Substitutions in a minibinder against a bacterial DUF3303 domain-containing protein

A helical arginine stands out at the binding site of the target, a bacterial DUF3303 domain-containing protein, placing a positive charge beside a largely nonpolar surface. The structures here are computed, and every effect on binding is a judgement drawn from a predicted interface, not a measurement.

Target sequence: MSDNVLITVFLKHQQDKNLGEINAKLDEGEFWADFPPDGVEVVSWYVMMGIGQVATLSVPPGRLREVNLAIEKKAWGAFSTEFYPTYDFRPVQEKLRADAKAKRAG

Starting binder, 70 residues: SLSARARRIIAALLEEGRENAEEYPGNKSFPREVIEIIGFVLLLASGEGTPEAEQKSLDEARALYDKFLQ

Modelled complex:
């Protein structure tokens, strides 16, 4: 079990840019070659049709500043970005569901 | 009580916050991010899922951050 923390990044379309402009900015910054930095795992990365992209990254806690800066620098001019601390809710959800069903039966 | 893993994560995050405060004293968004992550670590350790537990964990995280940086 790693010590990594989860961060979810939203890469939202800017209304004043088309996909060609966005791709040109990402190519200029070498986004696809450089992101994520080595040692950062991509847990998931989805396109939200009509909105942008969302990626969840697993980051060593001592490298959080580096990763935040890399995202801001590499996505600059292509997307607006938002960062959200994240945790895996599935173990909690499974327990809550089981407890709710047990309460119903008893 | 916090696991050894949770304590290592919190210690690393606090150190990241301290280094940010030294290098970029005007950056207030990164301290908030650090506090929020620490709060989530504390919340997961509590095993609770209520809004009260979330606020309590954030308050504890802020207190830890402020004490570490004082």
């Amino acid at each position: 079990m790693s010590d990594n923390v989860l961060i979810t990044v939203f890469l939202k379309h800017q209304q004043d840019k088309n996909l060609g402009e966005i791709n040109a900015k990402l190519d200029e910054g070498e986004f696809w070659a450089d992101f994520p930095p080595d040692g950062v795992e991509v847990v998931s990365w989805y396109v939200m049709m009509g909105i942008g992209q969302v990626a969840t990254l697993s980051v060593p806690p001592g490298r959080l500043r580096e990763v935040n800066l890399a995202i801001e620098k590499k996505a600059w001019g292509a997307f607006s970005t938002e960062f959200y601390p994240t945790y895996d809710f599935r173990p909690v959800q499974e327990k809550l569901r089981a407890d709710a069903k047990a309460k119903r039966a008893g | 009580s916090l696991s050894a893993r949770a304590r290592r994560i919190i210690a690393a995050l606090l150190e990241e916050g301290r280094e940010n405060a030294e290098e970029y004293p005007g950056n207030k968004s990164f301290p908030r991010e650090v506090i929020e992550i620490i709060g989530f670590v504390l919340l997961l350790a509590s095993g609770e899922g209520t809004p009260e537990a979330e606020q309590k964990s954030l308050d504890e995280a802020r207190a830890l951050y402020d004490k570490f940086l004082q």

The binder's first helix runs past target Asp3, Pro61 and Arg65, while its second lies against target Leu64, Pro85 and Tyr87. Each trial alters the binder and is compared with the parent sequence, meaning the best design up to that point.

Glu33Leu, in the second helix, makes the binder a better predicted partner for the target. Glutamate touches target Leu64 and hydrogen-bonds to Asn68. Leucine gives up that bond but keeps Leu64 and adds target Phe83 and Pro85, suggesting that this patch prefers hydrocarbon to a charge. The substitution is carried forward.

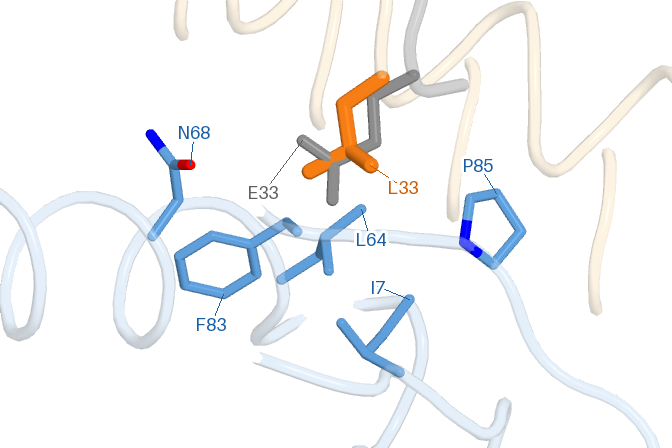
Glu33Leu, with the old side chain in gray, the new one in orange, and target residues including Leu64, Asn68, Phe83 and Pro85 in blue. In every panel, a dashed line is a polar contact in that particular model; the description keeps to bonds found in a majority of the models.

Carrying Ile37Thr and Gly49Phe, the binder is predicted to bind better than the parent sequence. In the second helix, the smaller Thr37 keeps target Val5 but loses Leu64 and Pro85. Loop position 49, previously without a steady contact, now reaches target Tyr87 and Val92. Binder Phe40 gains target Thr86, and binder Leu33 loses target Pro85. The added aromatic contact may explain the gain, but neither substitution is tested alone. Both are kept.

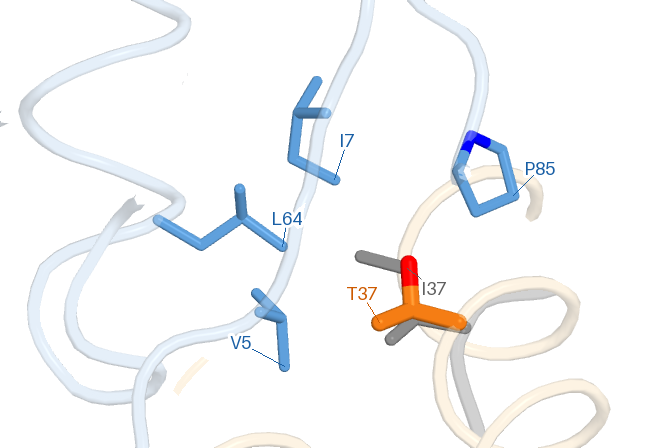
Ile37Thr beside target Val5, Ile7, Leu64 and Pro85.

Set against the parent sequence, the Ile9Lys and Glu16Asn variant has weaker modelled binding and is dropped. In the first helix, Lys9 meets target Asp3 and Pro61 as isoleucine does. Asn16 retains hydrogen bonds to the backbone of target Leu64 and Arg65 and also bonds to Gly62, while binder Arg5 loses its bond to target Ser2. These contacts offer no clear explanation.

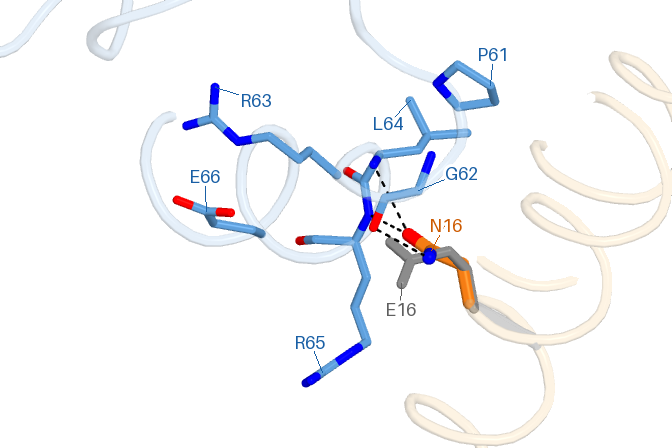
Glu16Asn with the target segment from Pro61 to Glu66.

Introducing Leu13Phe in the first helix is expected to lower binding. Leucine touches target Pro61, and the ring extends to Val5 and Leu64 as well. Binder Glu16 gains backbone hydrogen bonds, but binder Glu19 loses its salt bridge to target Arg65 and binder Leu44 leaves target Tyr87. The extra bulk may shift how the helices sit.

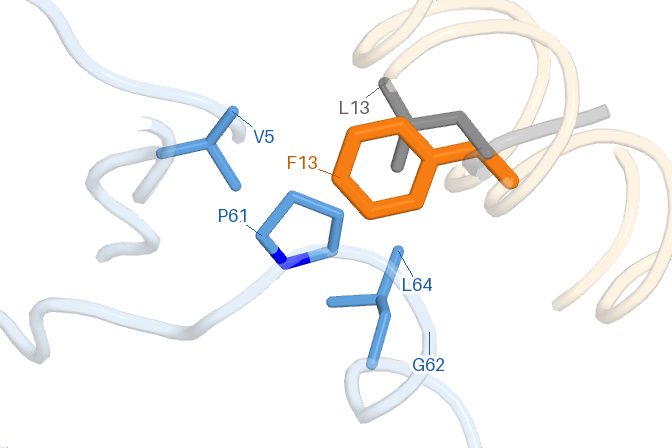
Leu13Phe near target Val5, Pro61 and Leu64.

If Arg5Tyr is made, predicted binding is poorer. Early in the first helix, arginine rests against target Met1 and Asp3, forms a salt bridge with Asp3 and hydrogen-bonds to the Ser2 backbone. Tyrosine merely lies against Asp3, so the lost charge pairing and hydrogen bond probably account for the decline.

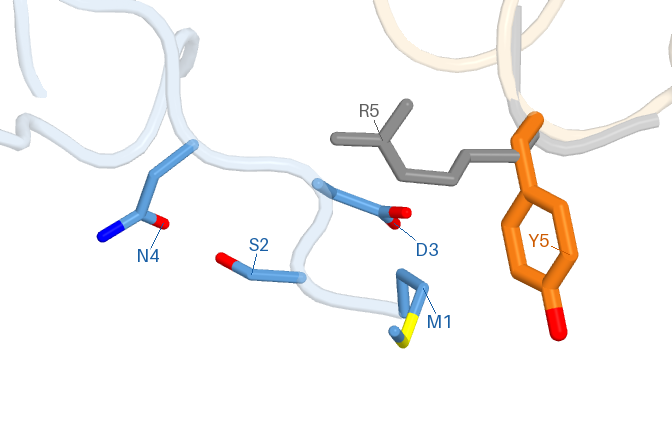
Arg5Tyr with target Met1, Ser2, Asp3 and Asn4.

Ala12Gly and Asn20Gly together make computed binding worse. Removing the methyl group at position 12 nearly ends its contact with target Pro61, while position 20 only grazes target Arg65 either way. Binder Glu16 gains a salt bridge to Arg65, but the glycines may destabilize the first helix.

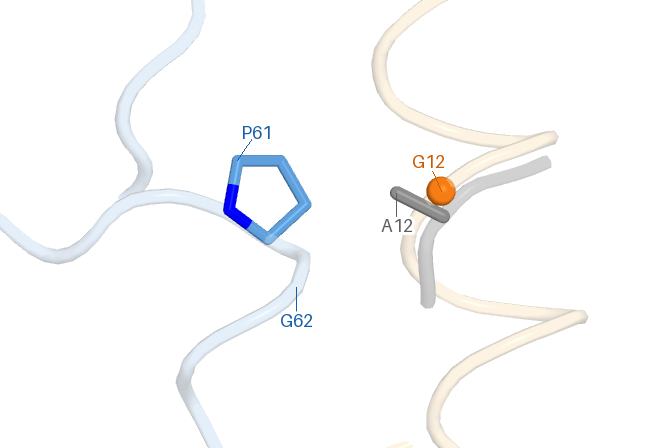
Ala12Gly next to target Pro61 and Gly62.

With Leu43Val, the binder is predicted to bind like the parent sequence, which is retained. Leucine reaches from the second helix to target Tyr87, whereas the shorter valine has no steady partner. That contact appears dispensable, perhaps because other binder residues also cover Tyr87.

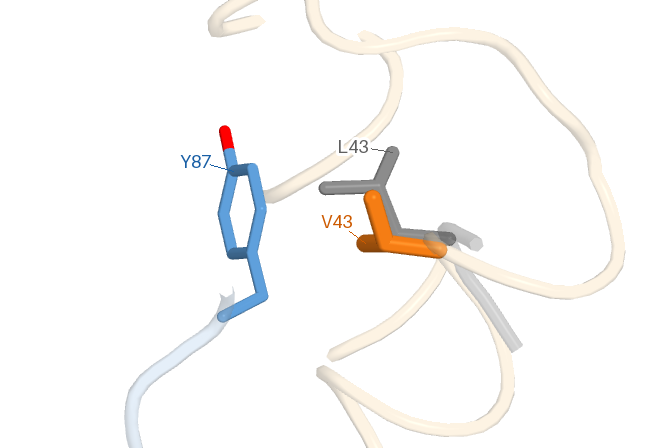
Leu43Val and target Tyr87.

Compared with the parent sequence, the Phe40Val variant is predicted to bind far more tightly. Phenylalanine on the second helix contacts target Pro85, Thr86 and Tyr87, and valine keeps Pro85 and Tyr87. No new contact explains so large a gain, though a compact side chain may let the helix settle more comfortably. Val40 joins the parent sequence.

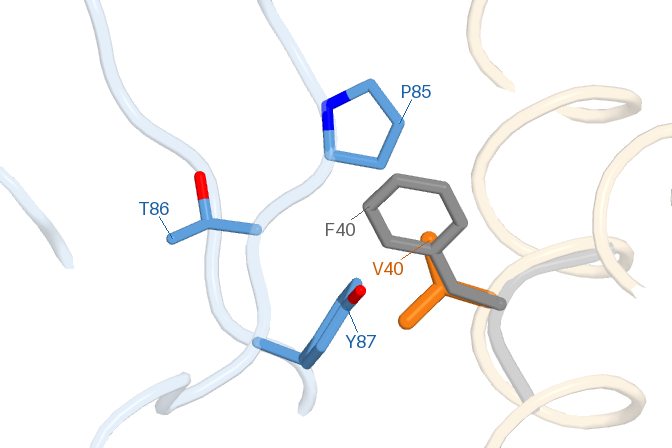
Phe40Val against target Pro85, Thr86 and Tyr87.

Introducing Leu33Pro is expected to lower binding sharply. Leucine spans target Leu64 and Phe83, while proline only brushes Leu64. Proline also lacks the amide hydrogen that a helix uses and may distort the second helix. New contacts from binder Asn20 to target Arg65, and from binder Arg32 to the target Phe83 backbone, do not compensate.

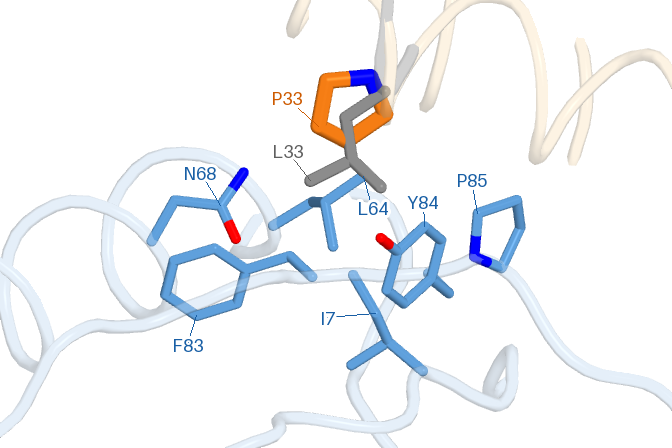
Leu33Pro among target Leu64, Asn68, Phe83 and Pro85.

If Glu16Gln and Leu33Pro are made together, predicted binding is far poorer. Gln16 keeps glutamate's backbone hydrogen bonds and also bonds to target Gly62. Pro33 touches target Phe83 but loses Leu64. Because proline alone causes a large drop, it is the likely cause here.

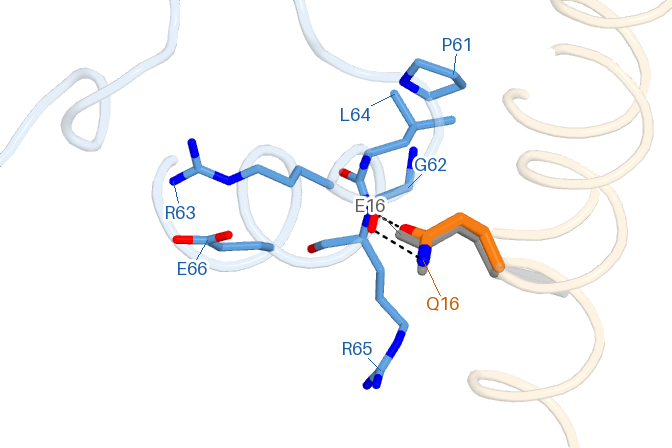
Glu16Gln beside target Gly62, Leu64 and Arg65.

Glu36Lys and Leu43Phe, both in the second helix, make modelled binding worse. Position 36 still touches target Pro85 and position 43 still touches target Tyr87, but binder Phe49 loses Tyr87. The new ring may displace Phe49, although its effect cannot be separated from that of the charge reversal.

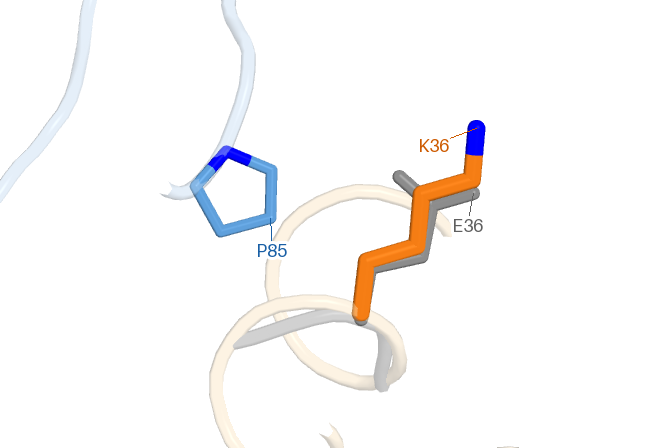
Glu36Lys and target Pro85.

Carrying Leu33Tyr, the binder is predicted to bind worse than the parent sequence. Tyrosine keeps target Phe83 but trades Leu64 for Asn68, and binder Thr37 picks up target Pro85. A long, flat side chain with a polar tip seems to fit this patch less well than leucine.

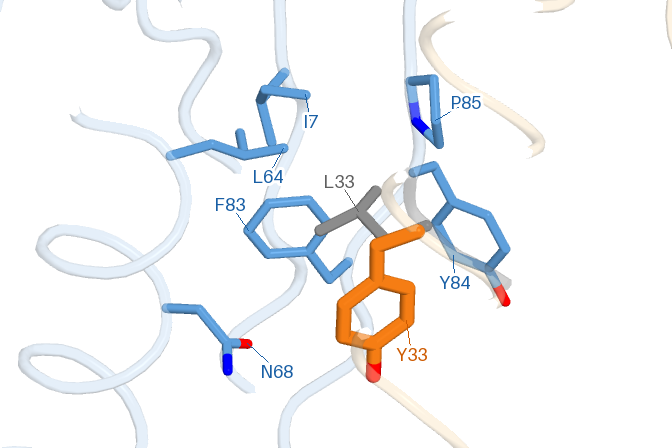
Leu33Tyr with target Leu64, Asn68, Phe83 and Pro85.

Relative to the parent sequence, the Leu13Asp and Glu36Asp variant has weaker computed binding. Asp36 preserves the contact with target Pro85, but Asp13 loses target Pro61 and scarcely reaches Leu64. Despite some gains along the first helix, binder Ile9 also leaves target Pro61, and binder Leu33 leaves target Leu64. A carboxylate facing nonpolar surface is a plausible cause, though it is not isolated.

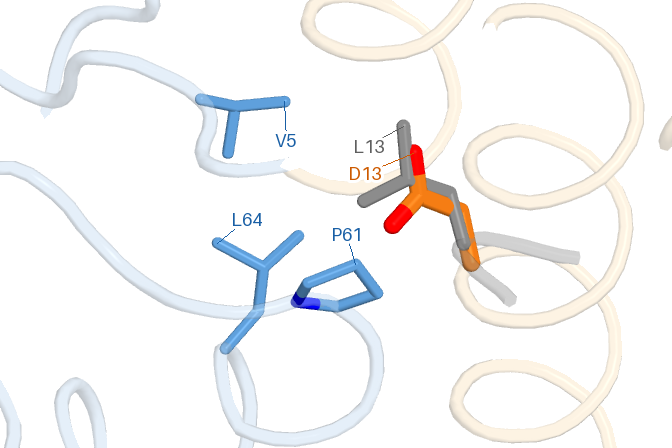
Leu13Asp near target Val5, Pro61 and Leu64.

Introducing Glu16Ile and Glu19Asp is expected to reduce binding. Ile16 lies against target Gly62 and Leu64, but its side chain cannot replace glutamate's hydrogen bonds to the Leu64 and Arg65 backbone. Position 19 hardly meets target Arg65 before or after, so the lost bonds are the likelier reason.

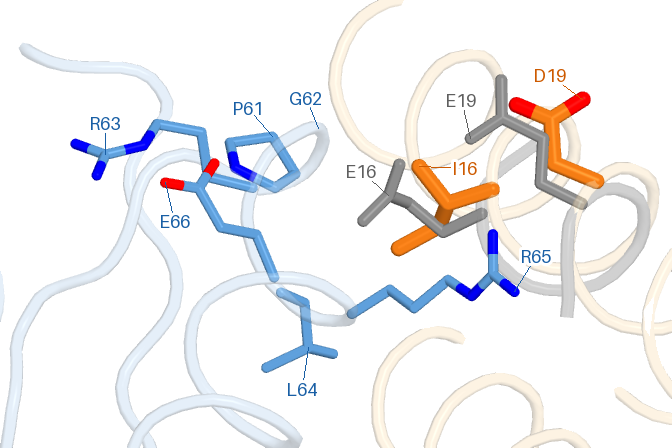
Glu16Ile and Glu19Asp along target Pro61 to Glu66.

If Leu13Ile is made, predicted binding is comparable, and the parent sequence stays. Isoleucine keeps target Pro61 and adds Leu64, while binder Leu33 loses that same leucine. The changes may offset each other.

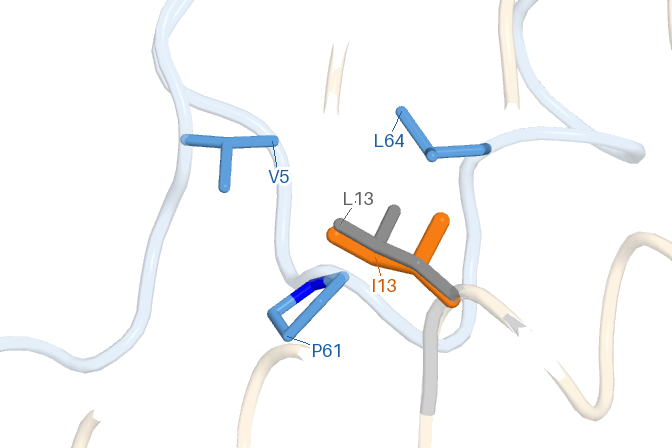
Leu13Ile with target Val5, Pro61 and Leu64.

Ala12Ile leaves computed binding about the same and is not adopted. Both side chains touch target Pro61, so the position appears to accept more bulk without finding a new partner.

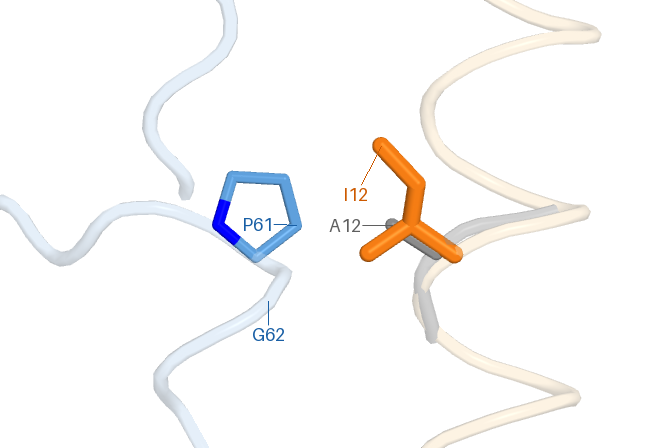
Ala12Ile beside target Pro61 and Gly62.

Carrying Glu16Gln alone, the binder is predicted to bind like the parent sequence, so glutamate stays. The neutral amide keeps the bonds to the backbone of target Leu64 and Arg65 and adds Gly62. Charge therefore seems unnecessary here, which also supports attributing the earlier paired loss to Pro33.

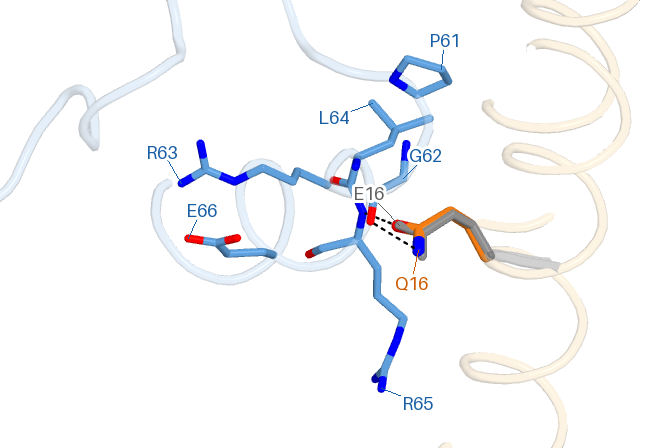
Glu16Gln facing target Gly62, Arg63, Leu64 and Arg65.

Against the parent sequence, the Leu33Trp variant is predicted to bind far more weakly. Tryptophan retains target Phe83 but loses Leu64, and a new contact between binder Glu16 and target Arg65 does not make up for it. The indole is probably too large for the space leucine fills.

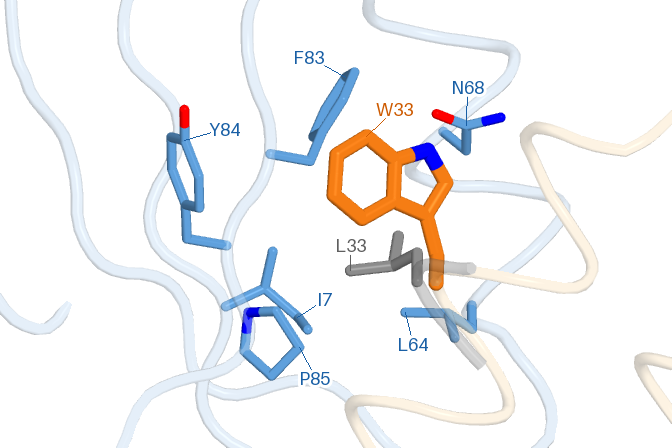
Leu33Trp among target Ile7, Leu64, Asn68 and Phe83.

The best design overall carries Glu33Leu, Ile37Thr, Phe40Val and Gly49Phe. Its predicted binding is far better than that of the starting binder, and its interface is modelled with confidence.

Final sequence: SLSARARRIIAALLEEGRENAEEYPGNKSFPRLVIETIGVVLLLASGEFTPEAEQKSLDEARALYDKFLQ

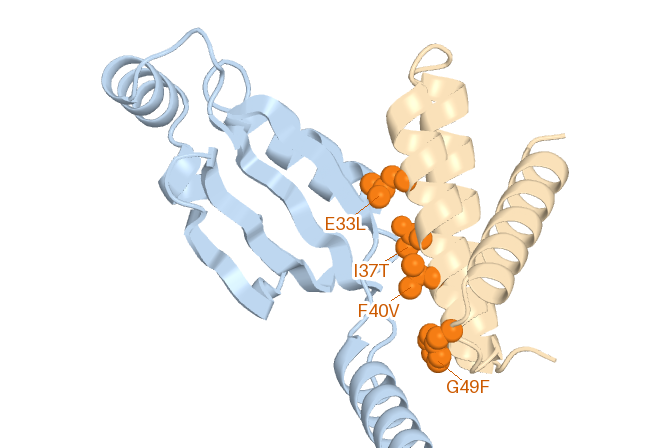
The final complex, with the target in pale blue, the binder in pale orange and the side chains that differ from the start as orange spheres.

Along the binder's first helix, the predictions favor polar anchors on either side of a nonpolar middle. Arg5 and Arg8 pair with target Asp3, and Glu23 with target Arg65, although only Arg5 among these is varied. Binder Ile9, Ala12 and Leu13 cover target Pro61, with isoleucine tolerated at 12 or 13. Position 16 suits glutamate or glutamine, which hydrogen-bond to the backbone of target Leu64 and Arg65.

On the second helix, they favor aliphatic side chains of modest size: leucine at 33 against target Leu64 and Phe83, and valine at 40 against target Pro85 and Tyr87. Binder Thr37 and the loop residue Phe49 are favored as a pair, with the ring reaching target Tyr87 and Val92. The predictions argue against proline or glutamate at 33 and against the aromatic residues tried at 5, 13, 33 and 40. Less certainly, since the evidence comes from paired substitutions, they also disfavor glycines in the first helix, aspartate at 13, asparagine or isoleucine at 16, and Lys36 together with Phe43.